# A nanobody against the helices of ribosome-binding factor A

At the end of one helix of bacterial ribosome-binding factor A sits a methionine that offers a binder both a greasy side chain and a backbone available for hydrogen bonding. A leucine and a phenylalanine from another helix extend this hydrophobic patch, and charged residues surround it.

The target sequence: MPERNAERTNRVAELIREFAAKFLARVDNHTSLITVTSASASPDLKRATIFITVMPEEKEEAVLKFVRRQRSELRGVLKKSMGIKTTPFVDFAIDKGEKNRQKIDELLRNG

The starting nanobody: DVQLQASGGGSVQAGGSLRLSCVASQNVSSFFNVGWYRQVPGSQRERVALIMPLGIEYAGSVEGRFTISRDNAKNSIYLQMNNLKPEDSAVYYCRAFDFTSYWGQGTQVTVSS

In silico complex, binder last:
């Protein structure tokens, strides 16, 4: 059933988001604020994307390169810890929607 | 920092049962994985049972005889051990982990013939 597959995919994606948030908290060099906001997984669970925001914004490209270098290590942890037969290959992307929301909230707090 | 306190070990005749308990100082539901391991002197600590987010695994030697469970309201992890055999004798350790592991101090199980 397509709906049942979507529920399983969403559950796996949420677990990946949680794993990624804890993983990044351990490897973070603390020069910027990195927040894992969500994750999505393909229906066949072979790929997943982890969405992040970065503060300050000018560190975004450097942080994205940094977290992308960690993809294999993160996948290794997922394989050992999730209890899933097929472990997705993970990638990172900037959460453009949340990035804009954070900017608006900052302007309102300062304005 | 998380502290785990294991209990419920003891001496029992072969064929008997024991229930091990492990109480965590913090909410045990915040860990992705919880499990029981055992060790005899001179050997590596081996996995006995593991609850992961999407599955439960048992060592082949205990499958069908042991049952792992967790009670998040009591912040506890359990191992029900039935039909115990002398080769089950060991120190049993509970573990809670994600990227960092926290171990209990162990509880001795001794099964006599």

All structures and binding effects here are predictions rather than measurements, and may be mistaken. Residues are numbered sequentially along each chain, not by an antibody scheme. Every variant was made from, and compared with, the best nanobody so far, called the parent.

## The hydrophobic patch and its edges

The Phe32→Leu + Pro53→His variant was predicted to bind worse than the starting design. In the binder's CDR1, Phe32 had rested against target Glu18 and Phe19. In CDR2, Pro53 had met target Leu15 and Met82 and hydrogen-bonded through its backbone to Arg11. The variant could not be placed reliably, so neither change could be singled out.

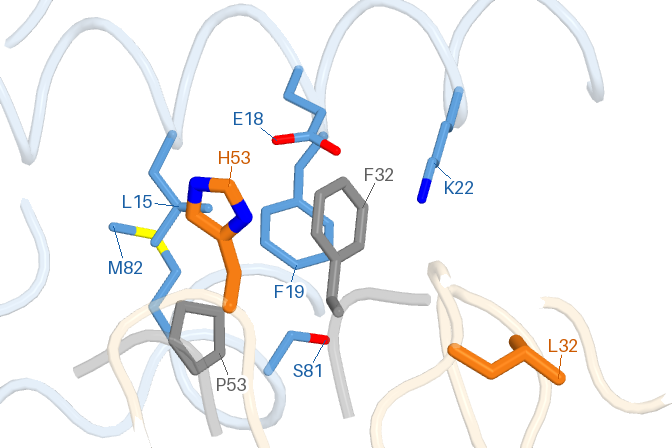
Phe32→Leu + Pro53→His near target Leu15, Glu18, Phe19 and Met82, with old side chains gray, new ones orange and target residues blue. Dashes in these pictures mark polar contacts in a single prediction; some don't hold up in repeat predictions, and the text doesn't count them.

With Phe97→Tyr in CDR3, predicted affinity rose. The phenylalanine had made no steady contact, and the tyrosine only grazed target Val77 and Ser81. Binder Met52 gained contact with target Met82, while binder Asn33 left target Ser81 and binder Asp98 lost its salt bridge to target Lys22. These mixed shifts did not clearly explain the gain, but Tyr97 was carried forward.

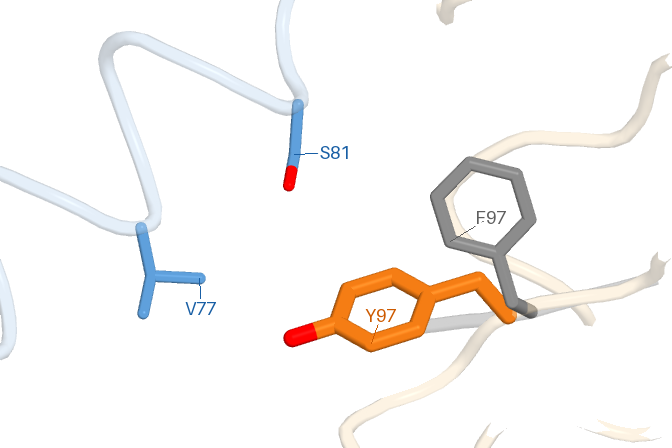
Phe97→Tyr beside target Val77 and Ser81.

Against this new parent, Leu54→Tyr + Thr100→Tyr came out far worse in the prediction. Binder Leu54 had nestled among target Leu15, Met82, Gly83 and Ile84, while Thr100 in CDR3 had hydrogen-bonded to target Arg26. Either larger ring might have crowded the interface, but no dependable pose emerged to show which.

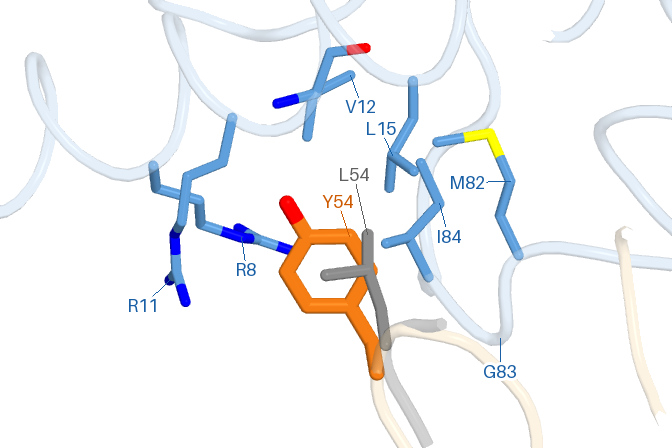
Leu54→Tyr among target Arg11, Leu15, Met82 and Ile84.

## CDR2 and the end of the target helix

With Gly55→Lys, the modelled binder held the target more firmly. The glycine had only brushed target Met82 and Gly83, whereas the lysine settled against Gly83. Binder Asn33 also regained target Ser81 and hydrogen-bonded to its backbone. No salt bridge appeared for the lysine, suggesting a benefit from fit more than charge. This variant became the parent.

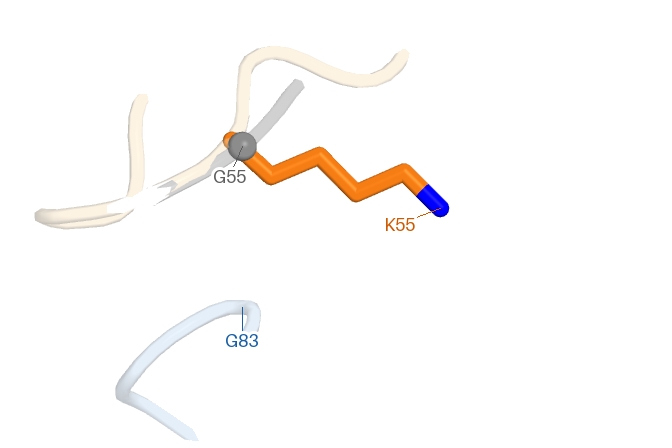
Gly55→Lys next to target Gly83.

Under Met52→Asn + Tyr97→Ile, computed affinity went down sharply, and the binding geometry became uncertain. Binder Met52 had lain across target Ser81, Met82 and Gly83, a stretch that a short, polar asparagine may cover poorly. However, the binder also lost its ring near target Val77 and Ser81, so the cause remained ambiguous.

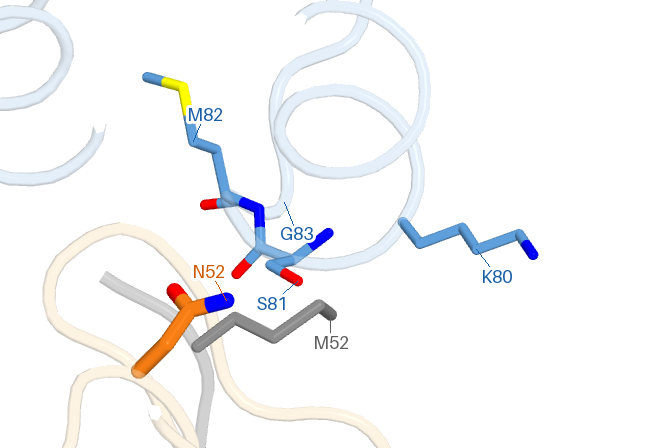
Met52→Asn, with the variant laid onto the parent's pose, beside target Lys80, Ser81, Met82 and Gly83.

The Leu54→Ile + Thr100→Trp variant was judged far worse in predicted binding and had no trustworthy pose. Isoleucine branches close to the main chain, which might disturb the backbone hydrogen bond between binder Leu54 and target Met82. Equally, tryptophan might not fit where the small threonine had bonded to target Arg26.

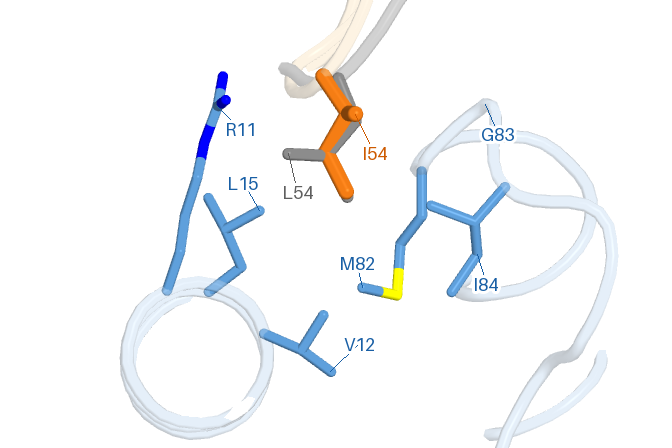
Leu54→Ile among target Arg11, Leu15, Met82 and Ile84.

With Pro53→Val, the binder's expected affinity fell steeply. Valine touched the same target residues as proline, Leu15, Phe19 and Met82, and even added a backbone hydrogen bond to Ser81. Its neighbors suffered, though: binder Met52 lost target Met82, and binder Leu54 lost target Gly83. Proline's ring restricts the backbone, so it probably held the loop in a shape that served all three positions.

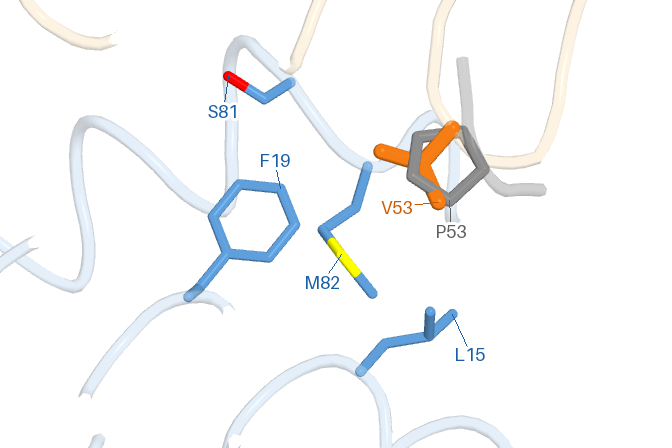
Pro53→Val with target Leu15, Phe19, Ser81 and Met82.

Set against the same parent, Pro53→Asn was predicted to be far worse. Where proline had fitted against target Leu15, Phe19 and Met82, asparagine yielded no convincing arrangement. It plausibly loosened the loop too, while bringing a polar amide to a greasy surface.

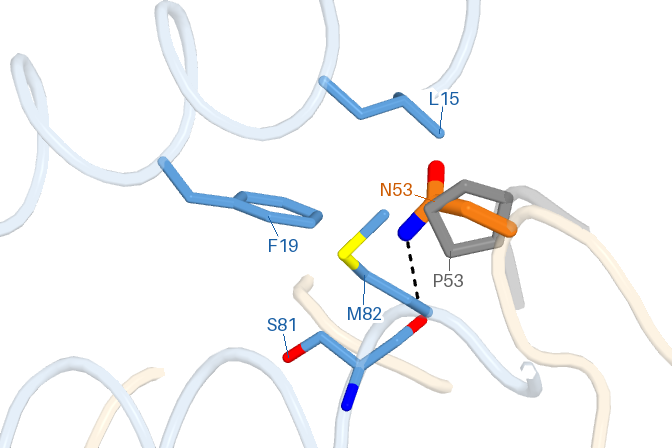
Pro53→Asn with target Leu15, Phe19, Ser81 and Met82.

With Leu54→Phe, the binder was predicted to hold the target about as firmly as before. The ring kept the backbone hydrogen bond to target Met82 and reached Arg8 and Val12, but gave up Gly83, while binder Pro53 slipped off target Phe19. The position apparently had room for a larger hydrophobic group, with gains and losses cancelling. Leucine stayed.

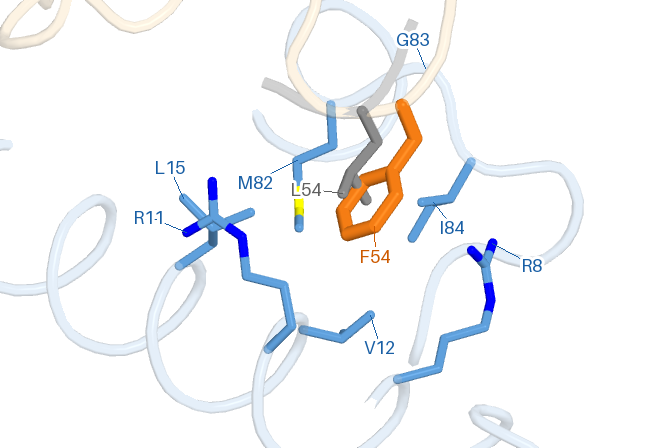
Leu54→Phe among target Arg8, Arg11, Val12, Leu15 and Met82.

## The loops around target Phe19 and Ser81

Under Phe32→Gln, modelled affinity dropped a long way. In the parent, this CDR1 ring had leaned on target Phe19 and Lys22. Glutamine kept the Phe19 contact and hydrogen-bonded to target Glu18, but binder Met52 came away from target Ser81 and Met82. The new polar bond seemingly could not repay the lost packing.

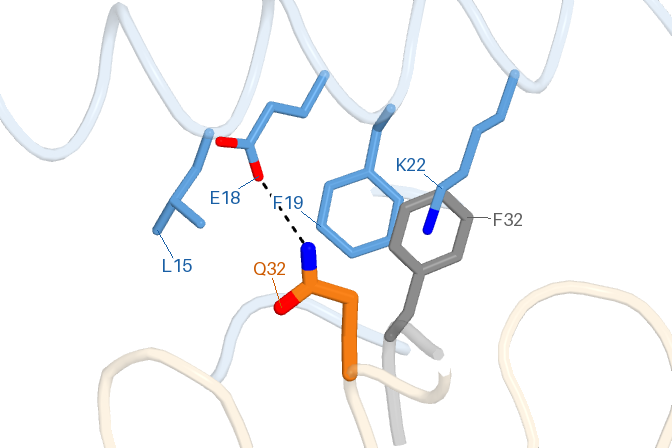
Phe32→Gln facing target Glu18, Phe19 and Lys22.

The Ser30→Thr + Pro53→Val variant was judged a far weaker binder in the prediction. In CDR1, Ser30's backbone hydrogen bond to target Lys22 gave way to a glancing touch. Valine again kept proline's contacts while its neighbors lost target Met82 and Gly83. Since Pro53→Val alone had been very costly, the threonine's share was unclear.

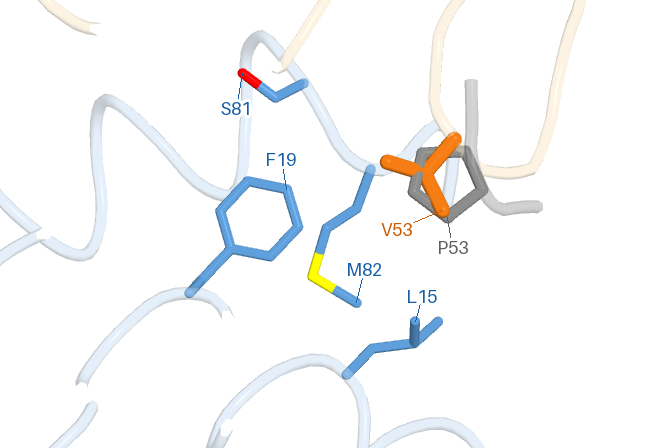
Pro53→Val in the double variant, with target Leu15, Phe19, Ser81 and Met82.

With Met52→Gln + Asp98→Tyr, predicted affinity rose greatly. In CDR2, glutamine traded methionine's packing against target Ser81 and Met82 for a hydrogen bond to the backbone of Lys80, keeping Gly83. In CDR3, aspartate's salt bridge to target Lys22, present again in this parent, was replaced by a tyrosine that lay against Phe19 and Lys22 and hydrogen-bonded to Glu18.

The effects spread. Binder Phe31 moved onto target Leu15 and Glu18, and binder Tyr97 bonded to target Lys80. Meanwhile, binder Ser30 lost its bond to target Lys22, and binder Phe32 left target Phe19 and Lys22. This comparison could not divide the credit, and both changes entered the parent.

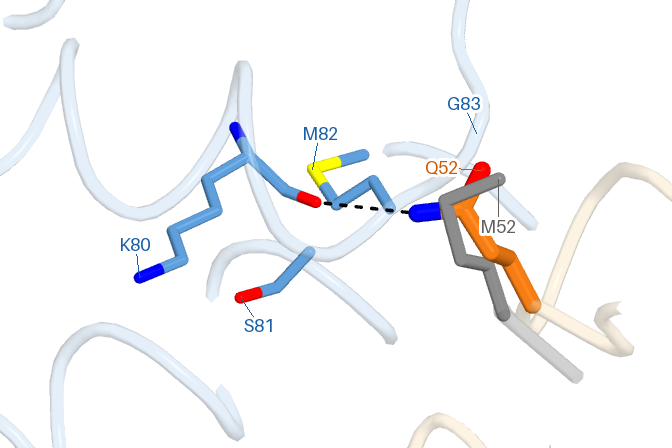
Met52→Gln beside target Lys80, Ser81, Met82 and Gly83.

Relative to that parent, Phe31→Ser gave far worse computed binding. Serine hydrogen-bonded to target Glu18 and touched Phe19, but abandoned the ring's contact with Leu15. Binder Tyr97 also lost its bond to target Lys80, and binder Phe99 lost target Phe19. The large CDR1 ring may therefore have helped seat CDR3.

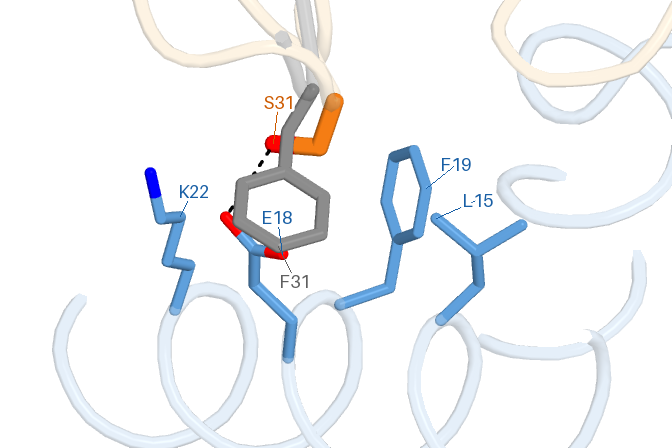
Phe31→Ser facing target Leu15, Glu18 and Phe19.

## CDR3 between target Glu18 and Lys80

With Tyr97→Gln, the modelled binder held the target much less firmly. Tyrosine had both pressed against and hydrogen-bonded to target Lys80, whereas glutamine found no lasting partner. Binder Phe31 left the interface as Phe32 returned, and binder Asn33 lost its bond to target Ser81. A polar tip without the ring's reach appeared insufficient.

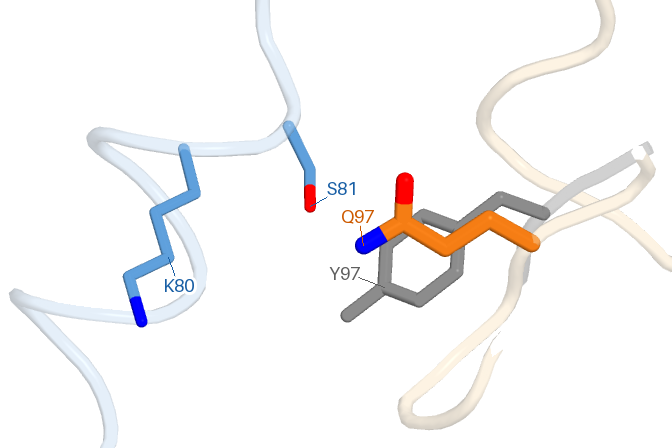
Tyr97→Gln near target Lys80 and Ser81.

Under the reversion Tyr98→Asp, predicted affinity went far down. The salt bridge to target Lys22 returned, but tyrosine's bond to Glu18 and its packing against Phe19 vanished, and CDR1 switched back from Phe31 to Phe32. Because binder Gln52 remained, this isolated the value of Tyr98 in that setting: covering the helix seemed to matter more than pairing charges.

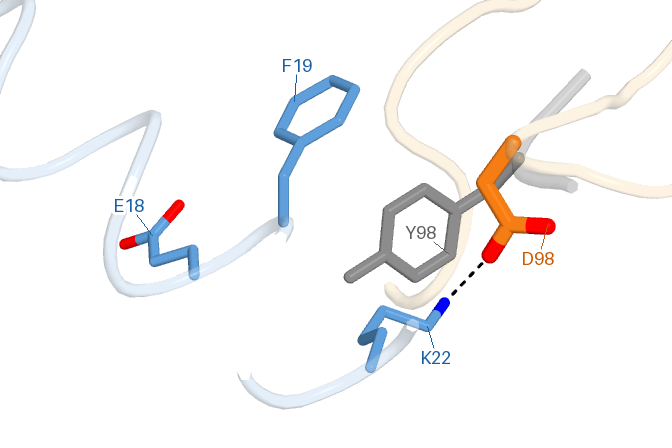
Tyr98→Asp facing target Glu18, Phe19 and Lys22.

The Gln52→Met + Tyr98→Met variant was also predicted to bind far worse. Binder Met52 recovered its packing along target Ser81 and Met82 but lacked the bond to Lys80. Binder Met98 touched only target Lys22, and CDR1 again fell back on Phe32. Methionine did not reproduce tyrosine's contacts, although the cost of each change could not be separated.

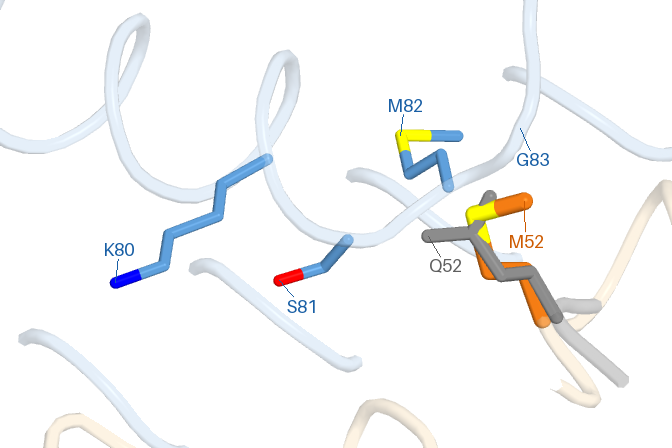
Gln52→Met beside target Lys80, Ser81, Met82 and Gly83.

With Tyr97→Phe, expected affinity fell heavily. Removing just the hydroxyl cost both the hydrogen bond and the packing at target Lys80, leaving the ring skimming Ser81. Binder Tyr98 lost target Phe19, and binder Phe31 again yielded to Phe32. That hydroxyl plausibly anchored the wider arrangement, and the parent was kept.

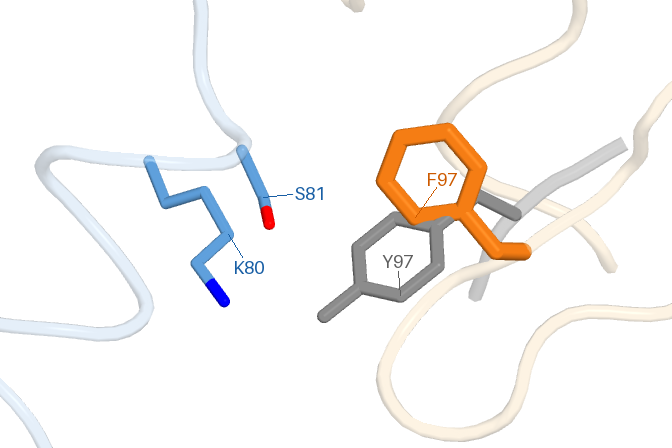
Tyr97→Phe near target Lys80 and Ser81.

## The interface as a whole

The best design carried Met52→Gln + Gly55→Lys + Phe97→Tyr + Asp98→Tyr. It was predicted to bind far better than the starting nanobody, with a confidently modelled interface.

Its sequence: DVQLQASGGGSVQAGGSLRLSCVASQNVSSFFNVGWYRQVPGSQRERVALIQPLKIEYAGSVEGRFTISRDNAKNSIYLQMNNLKPEDSAVYYCRAYYFTSYWGQGTQVTVSS

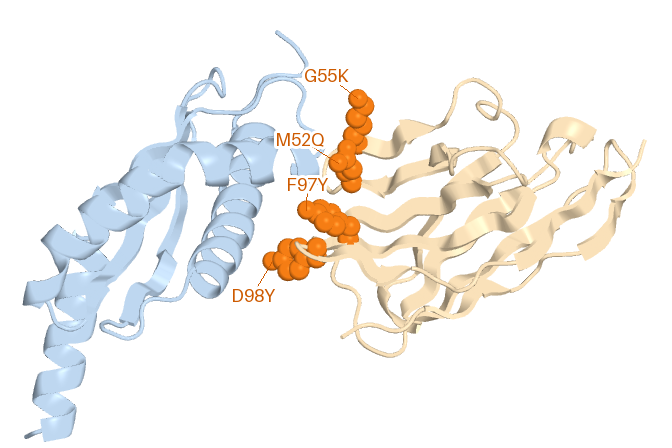
The final complex, with the target pale blue, the binder pale orange and side chains that differ from the start as orange spheres.

The predictions favored a binder that covered target Leu15, Phe19 and Met82 with hydrophobic groups and placed hydrogen bonds around them. In CDR2, that meant a rigid proline at 53, leucine or phenylalanine at 54, and lysine over glycine at 55. Binder Gln52 bonded to the target's backbone, though its benefit was never isolated.

In CDR3, they favored tyrosines at 97 and 98, each supplying a ring for packing and a hydroxyl, for target Lys80 and Glu18 respectively. Alongside these, CDR1 did best with the aromatic Phe31 against target Leu15. Binder Asn33 and Phe99 also formed part of the interface but were never varied.

The predictions argued against replacing binder Pro53, stripping the hydroxyl from Tyr97, or trading an interface ring for a smaller polar group, even one offering a hydrogen bond or salt bridge. Bulky rings at binder position 100 were suspect too, though they were only tried alongside changes at 54.